# Substitutions in a nanobody directed at a plasmid stabilization protein

The target was a plasmid stabilization protein from Campylobacterales.

Target sequence: MRIRRSSRFENELGEIIDYIAKDKKSAAKAFNRNLQSAIEKLIEHPSKGRLSEDGYRELVHKGYTVPYLIDDEVILILGIFNQNEWKQK

Starting nanobody, numbered sequentially along the chain like the target: QVQLQESGGGLVQAGGSLRLSCAASGRTLGLLLMGWYRQAPGKERELVATIISDGYARYADSVRGRFTIARDNAKNTVYLQMNSLNPEDTAVYYCNALVFDFSRGIPVKYWGQGTQVTVSS

All structures and changes in binding described here were predicted by a computational model, and none was measured.

1. G105D, in CDR3, caused a large decrease in predicted affinity. The nanobody's Gly105 had only grazed Gln83 of the target, and with aspartate there the complex could not be modelled with confidence. The added bulk or negative charge may have suited this spot poorly. The starting nanobody remained the working design.

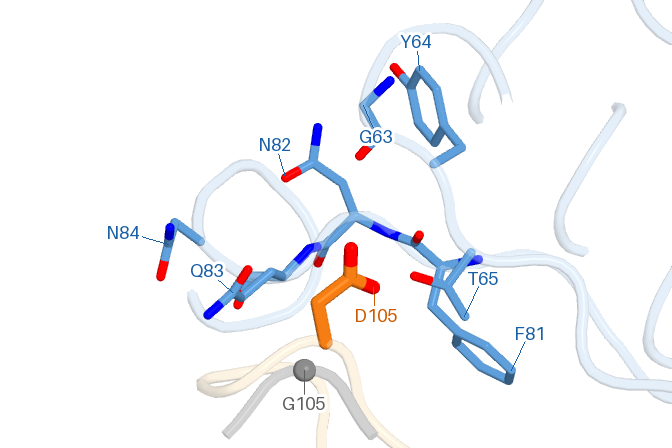
G105D overlaid on the earlier pose near target Phe81, Asn82 and Gln83, with the old side chain in gray, the new one in orange and target residues in blue. Throughout, dashed lines are the polar contacts of just the one model drawn; only those that persist from model to model count as bonds in the text.

2. G105A left predicted affinity essentially unchanged and was not kept. Alanine brushed the target's Gln83 much as glycine had, although the nanobody's Pro107 lost a backbone hydrogen bond to target Tyr56. The position apparently had room for a methyl group but gained nothing from it.

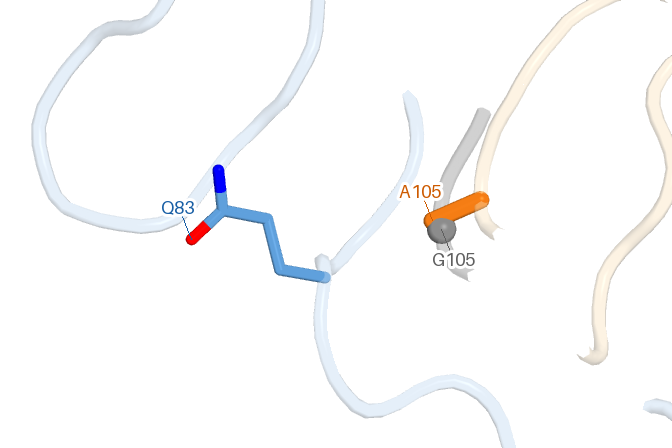
G105A beside target Gln83.

3. With Y56D, in CDR2, predicted affinity fell sharply. The nanobody's Tyr56 had rested against Arg4 and Leu76, both on strands of the target, and the aspartate design had no reliable pose. A short, charged side chain probably could not replace the broad surface of the ring. Tyrosine was retained.

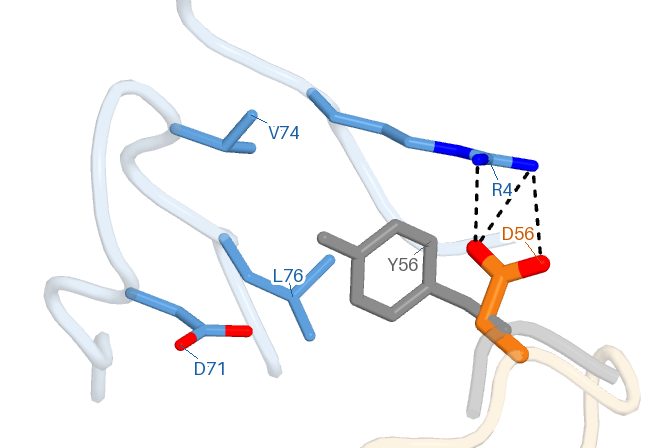
Y56D with target Arg4, Asp71, Val74 and Leu76.

4. P107T, in CDR3, increased predicted affinity. Proline had packed against target Tyr56 and Pro67 and made a backbone hydrogen bond to that tyrosine, whereas threonine only lightly touched target Glu58 and Pro67. Elsewhere, the nanobody's Leu32 gained packing on target Arg8 and its Arg58 on target Leu69, while its Asp54 lost a salt bridge and its Lys109 a hydrogen bond. These contacts did not clearly explain the gain, though removing the rigid proline may have let the loop settle differently. This became the working design.

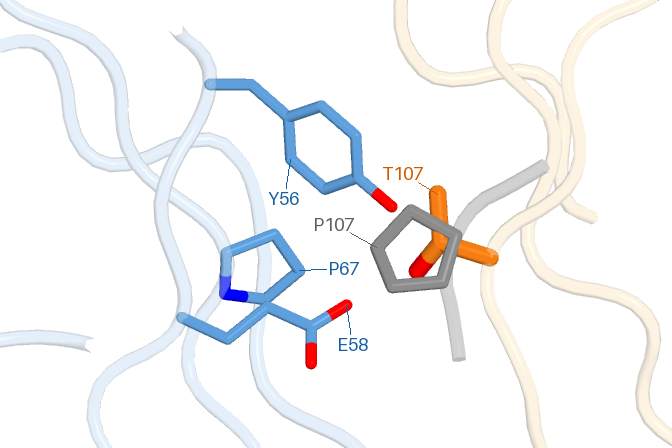
P107T with target Tyr56, Glu58 and Pro67.

5. Predicted affinity dropped steeply with Y56E+R58T, both in CDR2. In the working design, the nanobody's Tyr56 packed on target Arg4 and Leu76 and hydrogen-bonded to Asp71, while its Arg58 lay against target Leu69 and Asp71. No dependable pose emerged once both were replaced. Trading a positive charge for a negative one near Asp71 was plausibly unfavorable, but the two effects could not be separated, and the pair was discarded.

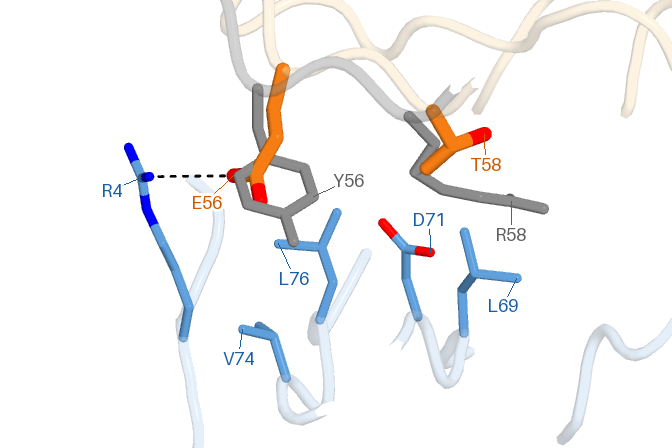
Y56E+R58T with target Arg4, Leu69, Asp71, Val74 and Leu76.

6. Y56N+S103Y, in CDR2 and CDR3 respectively, also greatly decreased predicted affinity and was dropped. The nanobody's Ser103 had made no consistent contact, whereas its Tyr56 had engaged target Arg4, Asp71 and Leu76. The new design could not be placed confidently. Loss of the ring at 56 was the likelier cause, given design 3, although a bulky residue at 103 may have contributed.

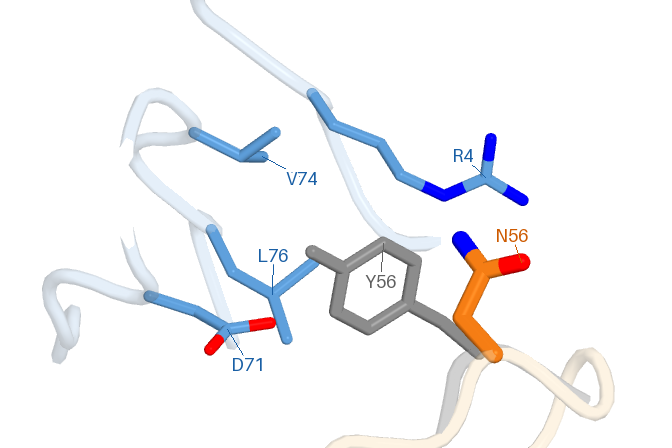
Y56N overlaid on the earlier pose, with target Arg4, Asp71, Val74 and Leu76.

7. D54G, in CDR2, produced a large fall in predicted affinity. The nanobody's Asp54 had hydrogen-bonded to the backbone of Ser7, in a target helix, and the glycine design lacked a convincing pose. Glycine has no side chain to accept such a bond and is more flexible, so the loop may have lost an anchor. Aspartate stayed.

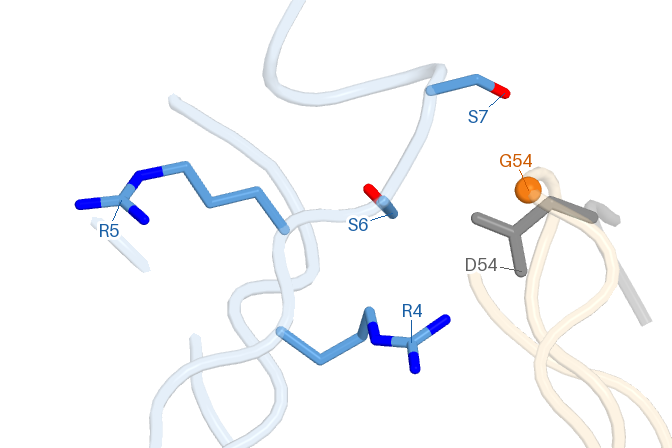
D54G beside target Arg4, Arg5, Ser6 and Ser7.

8. G30D, in CDR1, decreased predicted affinity. Glycine had made only glancing contact with target Arg8, and aspartate formed a salt bridge to it. However, the nanobody's neighboring Leu31 lost its backbone hydrogen bond to the same arginine, and its Arg58 no longer packed on target Leu69. An exposed salt bridge often yields little because both charges are already well solvated, and this one apparently did not repay the disturbance. The substitution was rejected.

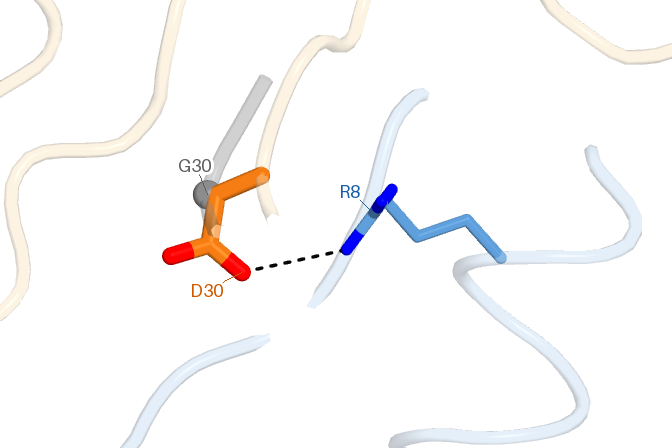
G30D beside target Arg8.

9. The CDR3 pair L98M+F100L lowered predicted affinity greatly. Methionine still packed on target Tyr56, and leucine on target Phe81, as their predecessors had. The nanobody's Leu32, however, lost its own contact with Phe81, and new contacts from its Asp54 to target Ser6 and Ser7 did not compensate. The hydrophobic cluster around Phe81 may have fitted less well, though neither substitution could be blamed alone. Neither was kept.

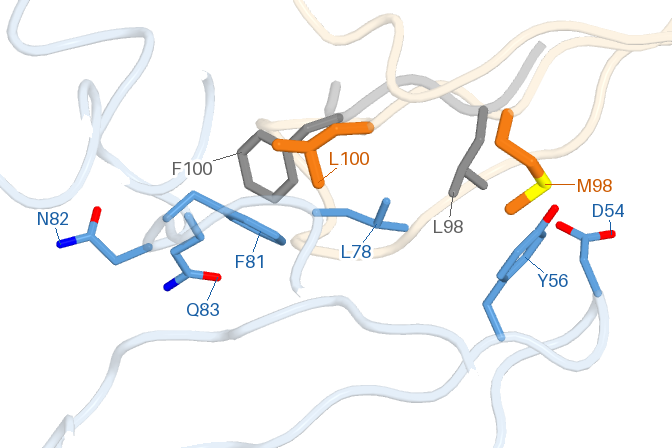
L98M+F100L with target Tyr56, Leu78 and Phe81.

10. L31I+F102Y, in CDR1 and CDR3 respectively, raised predicted affinity. Isoleucine preserved the backbone hydrogen bond from position 31 to target Arg8. Tyrosine kept the packing of Phe102 on target Phe81 and added a hydrogen bond to Arg8, suggesting that a ring with a polar tip suited this spot. The nanobody's Leu33 also gained packing on target Leu78, and its Lys109 exchanged packing on target Asp54 for a salt bridge to Glu53. The substitutions were not tested separately, and both entered the working design.

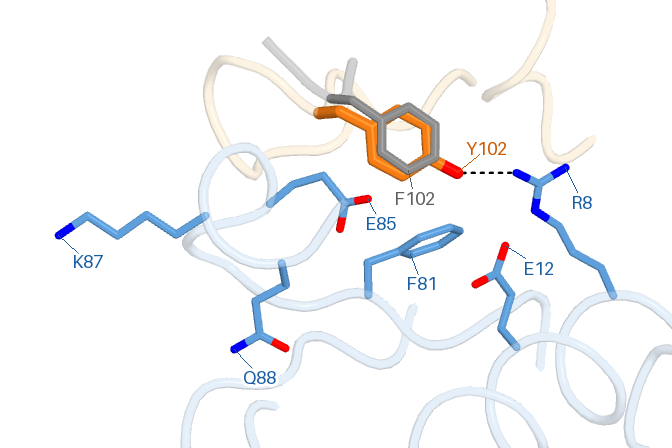
F102Y with target Arg8, Glu12, Phe81 and Glu85.

11. A large decrease in predicted affinity followed I52Y+T107R, in CDR2 and CDR3 respectively. The nanobody's Ile52 had packed on target Leu76, and its Thr107 by now hydrogen-bonded to target Glu58 and lay against Pro67. With both enlarged, the model found no trustworthy arrangement. Either could have crowded the interface, even though arginine might seem a natural partner for Glu58. The working design was unchanged.

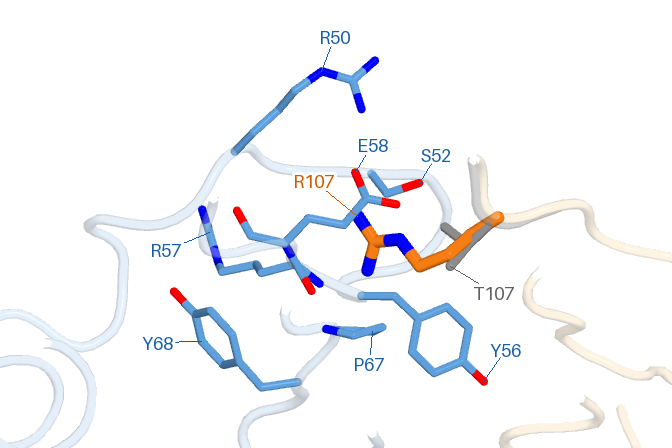
T107R overlaid on the earlier pose, with target Arg50, Tyr56, Glu58 and Pro67.

12. L98M+F100Y decreased predicted affinity and was set aside. The two CDR3 positions kept their respective partners, target Tyr56 and Phe81. Elsewhere, the nanobody's Leu33 lost packing on target Leu78 and its Tyr56 on target Val74, while its Arg58 gained a salt bridge to target Asp71. The lost nonpolar contact may have outweighed the new charge pair.

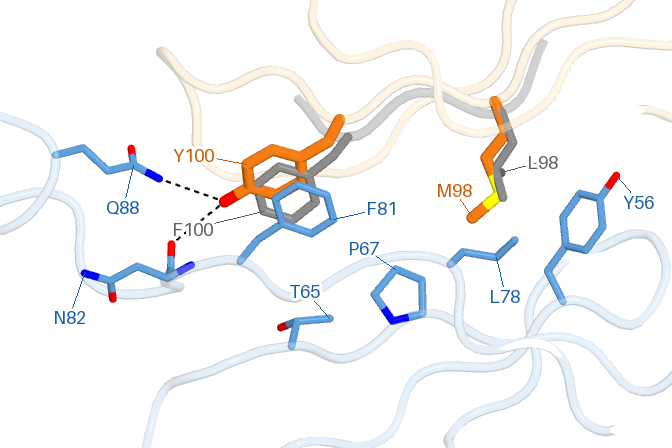
L98M+F100Y with target Tyr56, Thr65, Leu78 and Phe81.

13. F100Y alone also reduced predicted affinity, so it could account for the preceding result without L98M. The ring still met target Phe81, but the nanobody's Leu33 again lost target Leu78, and its Ile31 lost the backbone hydrogen bond to target Arg8. Accommodating the hydroxyl at 100 may have displaced CDR1. Phenylalanine was retained.

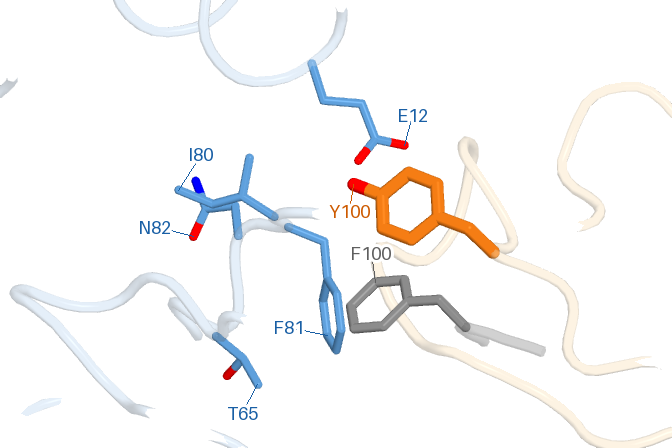
F100Y with target Thr65, Ile80, Phe81 and Asn82.

14. Predicted affinity decreased greatly with I31K, in CDR1. Isoleucine had bonded to target Arg8 through its backbone, which lysine could in principle also do, yet no confident complex was obtained. A positive charge beside the arginine may have been repelled, or the loop may have needed a nonpolar side chain to hold its shape. The design was discarded.

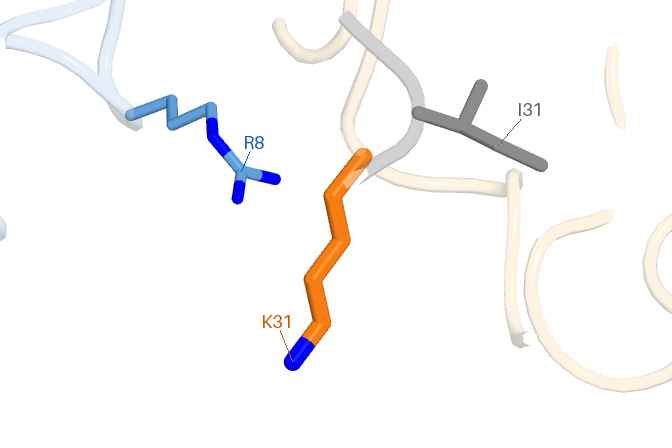
I31K overlaid on the earlier pose beside target Arg8.

15. K109Q, in CDR3, gave a large increase in predicted affinity. Lysine had formed salt bridges with target Glu53 and Asp54 and packed on Glu53 and Tyr56. Glutamine gave up the salt bridges, hydrogen-bonded to target Asp54 and stayed against target Tyr56, which gained a hydrogen bond from the nanobody's framework Tyr37. The nanobody's Phe100 also picked up packing on target Thr65, and its Thr107 a backbone hydrogen bond to target Glu58. The shorter, neutral side chain may have allowed a closer fit across this face. This became the working design.

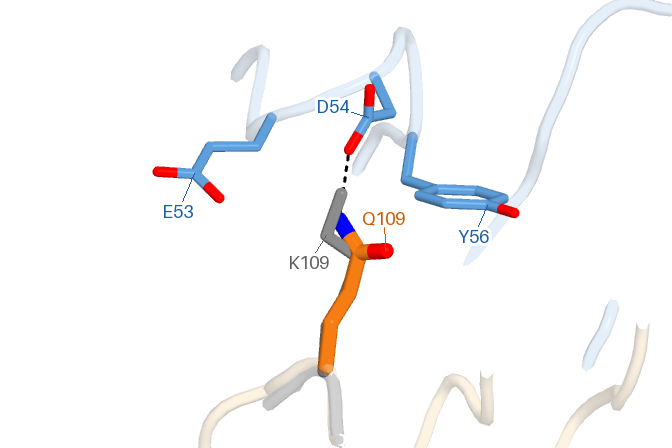
K109Q with target Glu53, Asp54 and Tyr56.

16. L29T, in CDR1, made no appreciable difference to predicted affinity and was not adopted. Both residues hydrogen-bonded to target Arg8 through the backbone, which probably explained the tolerance. A salt bridge from the nanobody's framework Arg45 to target Asp54 disappeared without evident cost.

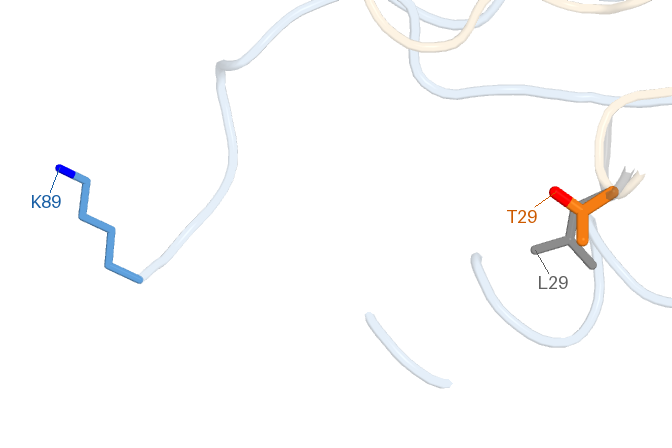
L29T with target Lys89.

17. Y56N+F100Y, in CDR2 and CDR3 respectively, sharply decreased predicted affinity. The nanobody's Tyr56 had packed against target Arg4, Asp71, Val74 and Leu76 and hydrogen-bonded to Asp71, whereas asparagine only skimmed Arg4 and Leu76. Tyr100 kept the packing on target Thr65 and Phe81, but the nanobody's Arg58 lost a hydrogen bond to target Tyr56. Since F100Y alone had cost less in an earlier working design, the missing ring at 56 probably deepened the loss. Both were rejected.

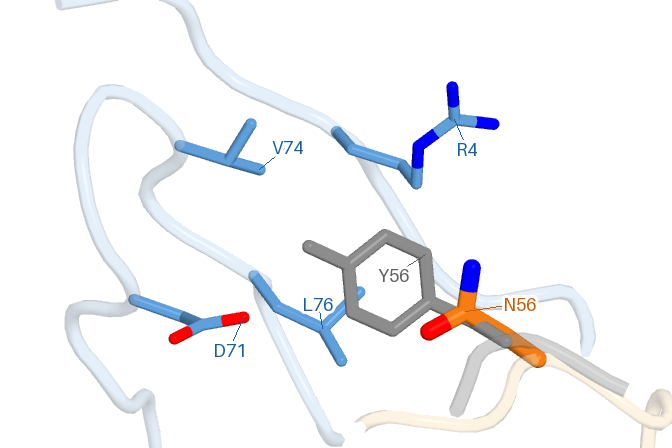
Y56N with target Arg4, Asp71, Val74 and Leu76.

18. L98K, in CDR3, brought a steep decline in predicted affinity. Lysine still lay against target Tyr56, as leucine had, and the nanobody's Thr107 gained contacts with that ring. However, its Leu33 lost packing on target Tyr56 and Leu78, and its Tyr37 lost the hydrogen bond to target Tyr56. A charge in this largely nonpolar cluster probably disrupted its neighbors, even with acidic target residues nearby. Leucine stayed.

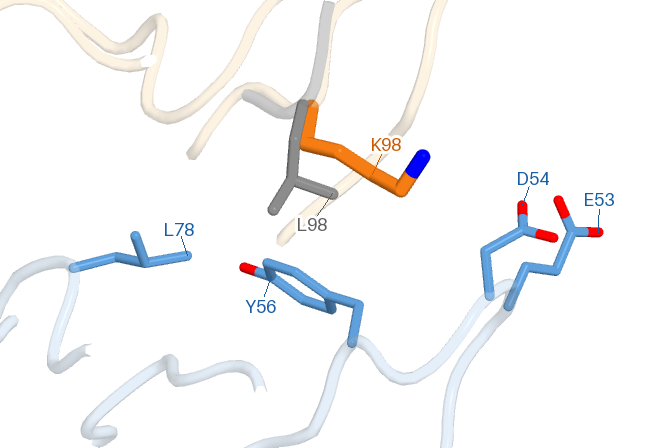
L98K with target Glu53, Asp54, Tyr56 and Leu78.

19. With R58K+Q109S, in CDR2 and CDR3 respectively, predicted affinity decreased greatly. Lysine remained against target Asp71 and bonded to the backbone of Ile70, but lacked arginine's hydrogen bond to target Tyr56 and its packing on Leu69. Serine kept the hydrogen bond to target Asp54 but no longer reached target Tyr56. Packing on target Asp54 also passed from the nanobody's Tyr37 to its Trp111. Both shorter side chains thus gave up contact with the target's tyrosine, a plausible cause, though their shares were unknown. Neither was carried forward.

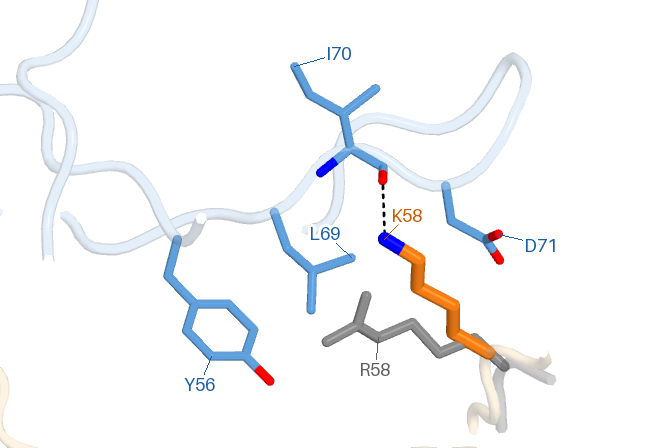
R58K with target Tyr56, Leu69, Ile70 and Asp71.

Design 15 was the best overall. It carried L31I+F102Y+P107T+K109Q, had a confidently modelled interface, and showed a large increase in predicted affinity over the starting nanobody.

Final sequence: QVQLQESGGGLVQAGGSLRLSCAASGRTLGILLMGWYRQAPGKERELVATIISDGYARYADSVRGRFTIARDNAKNTVYLQMNSLNPEDTAVYYCNALVFDYSRGITVQYWGQGTQVTVSS

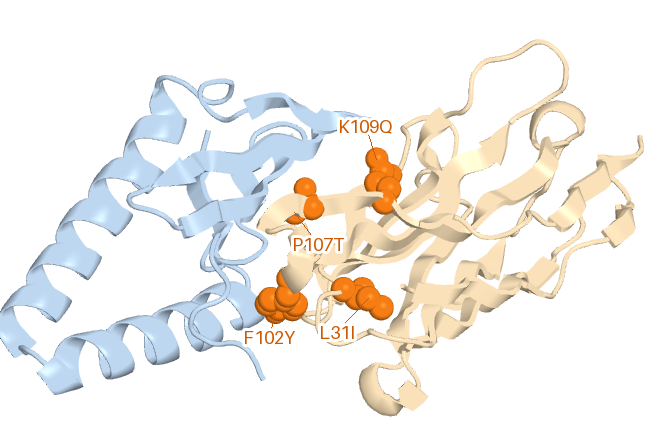
The final complex, with the target in pale blue, the nanobody in pale orange and the side chains that differ from the start as orange spheres.

The predictions favored a binder that covered the target's Tyr56, Pro67, Leu78 and Phe81 with nonpolar side chains, supplied here by Leu32, Leu33, Leu98 and Phe100. At the edge of this patch they favored uncharged hydrogen-bonding residues: glutamine at 109 for target Asp54, threonine at 107 for target Glu58, and framework Tyr37 for target Tyr56. Target Arg8 was held by the CDR1 backbone and by Tyr102, which was introduced together with Ile31.

In CDR2, the predictions favored tyrosine at 56, spanning target Arg4, Asp71, Val74 and Leu76, and aspartate at 54 for target Ser7. The nanobody's Ile52 and Arg58 also appeared worth keeping, though each was changed only as part of a pair.

The predictions disfavored small polar or acidic residues at binder position 56, glycine at 54, lysine at 31 or 98, aspartate at 30 or 105, and tyrosine at 100. Threonine at 29 and alanine at 105 were tolerated without benefit. Overall, they favored preserved packing and well-placed hydrogen bonds over added salt bridges.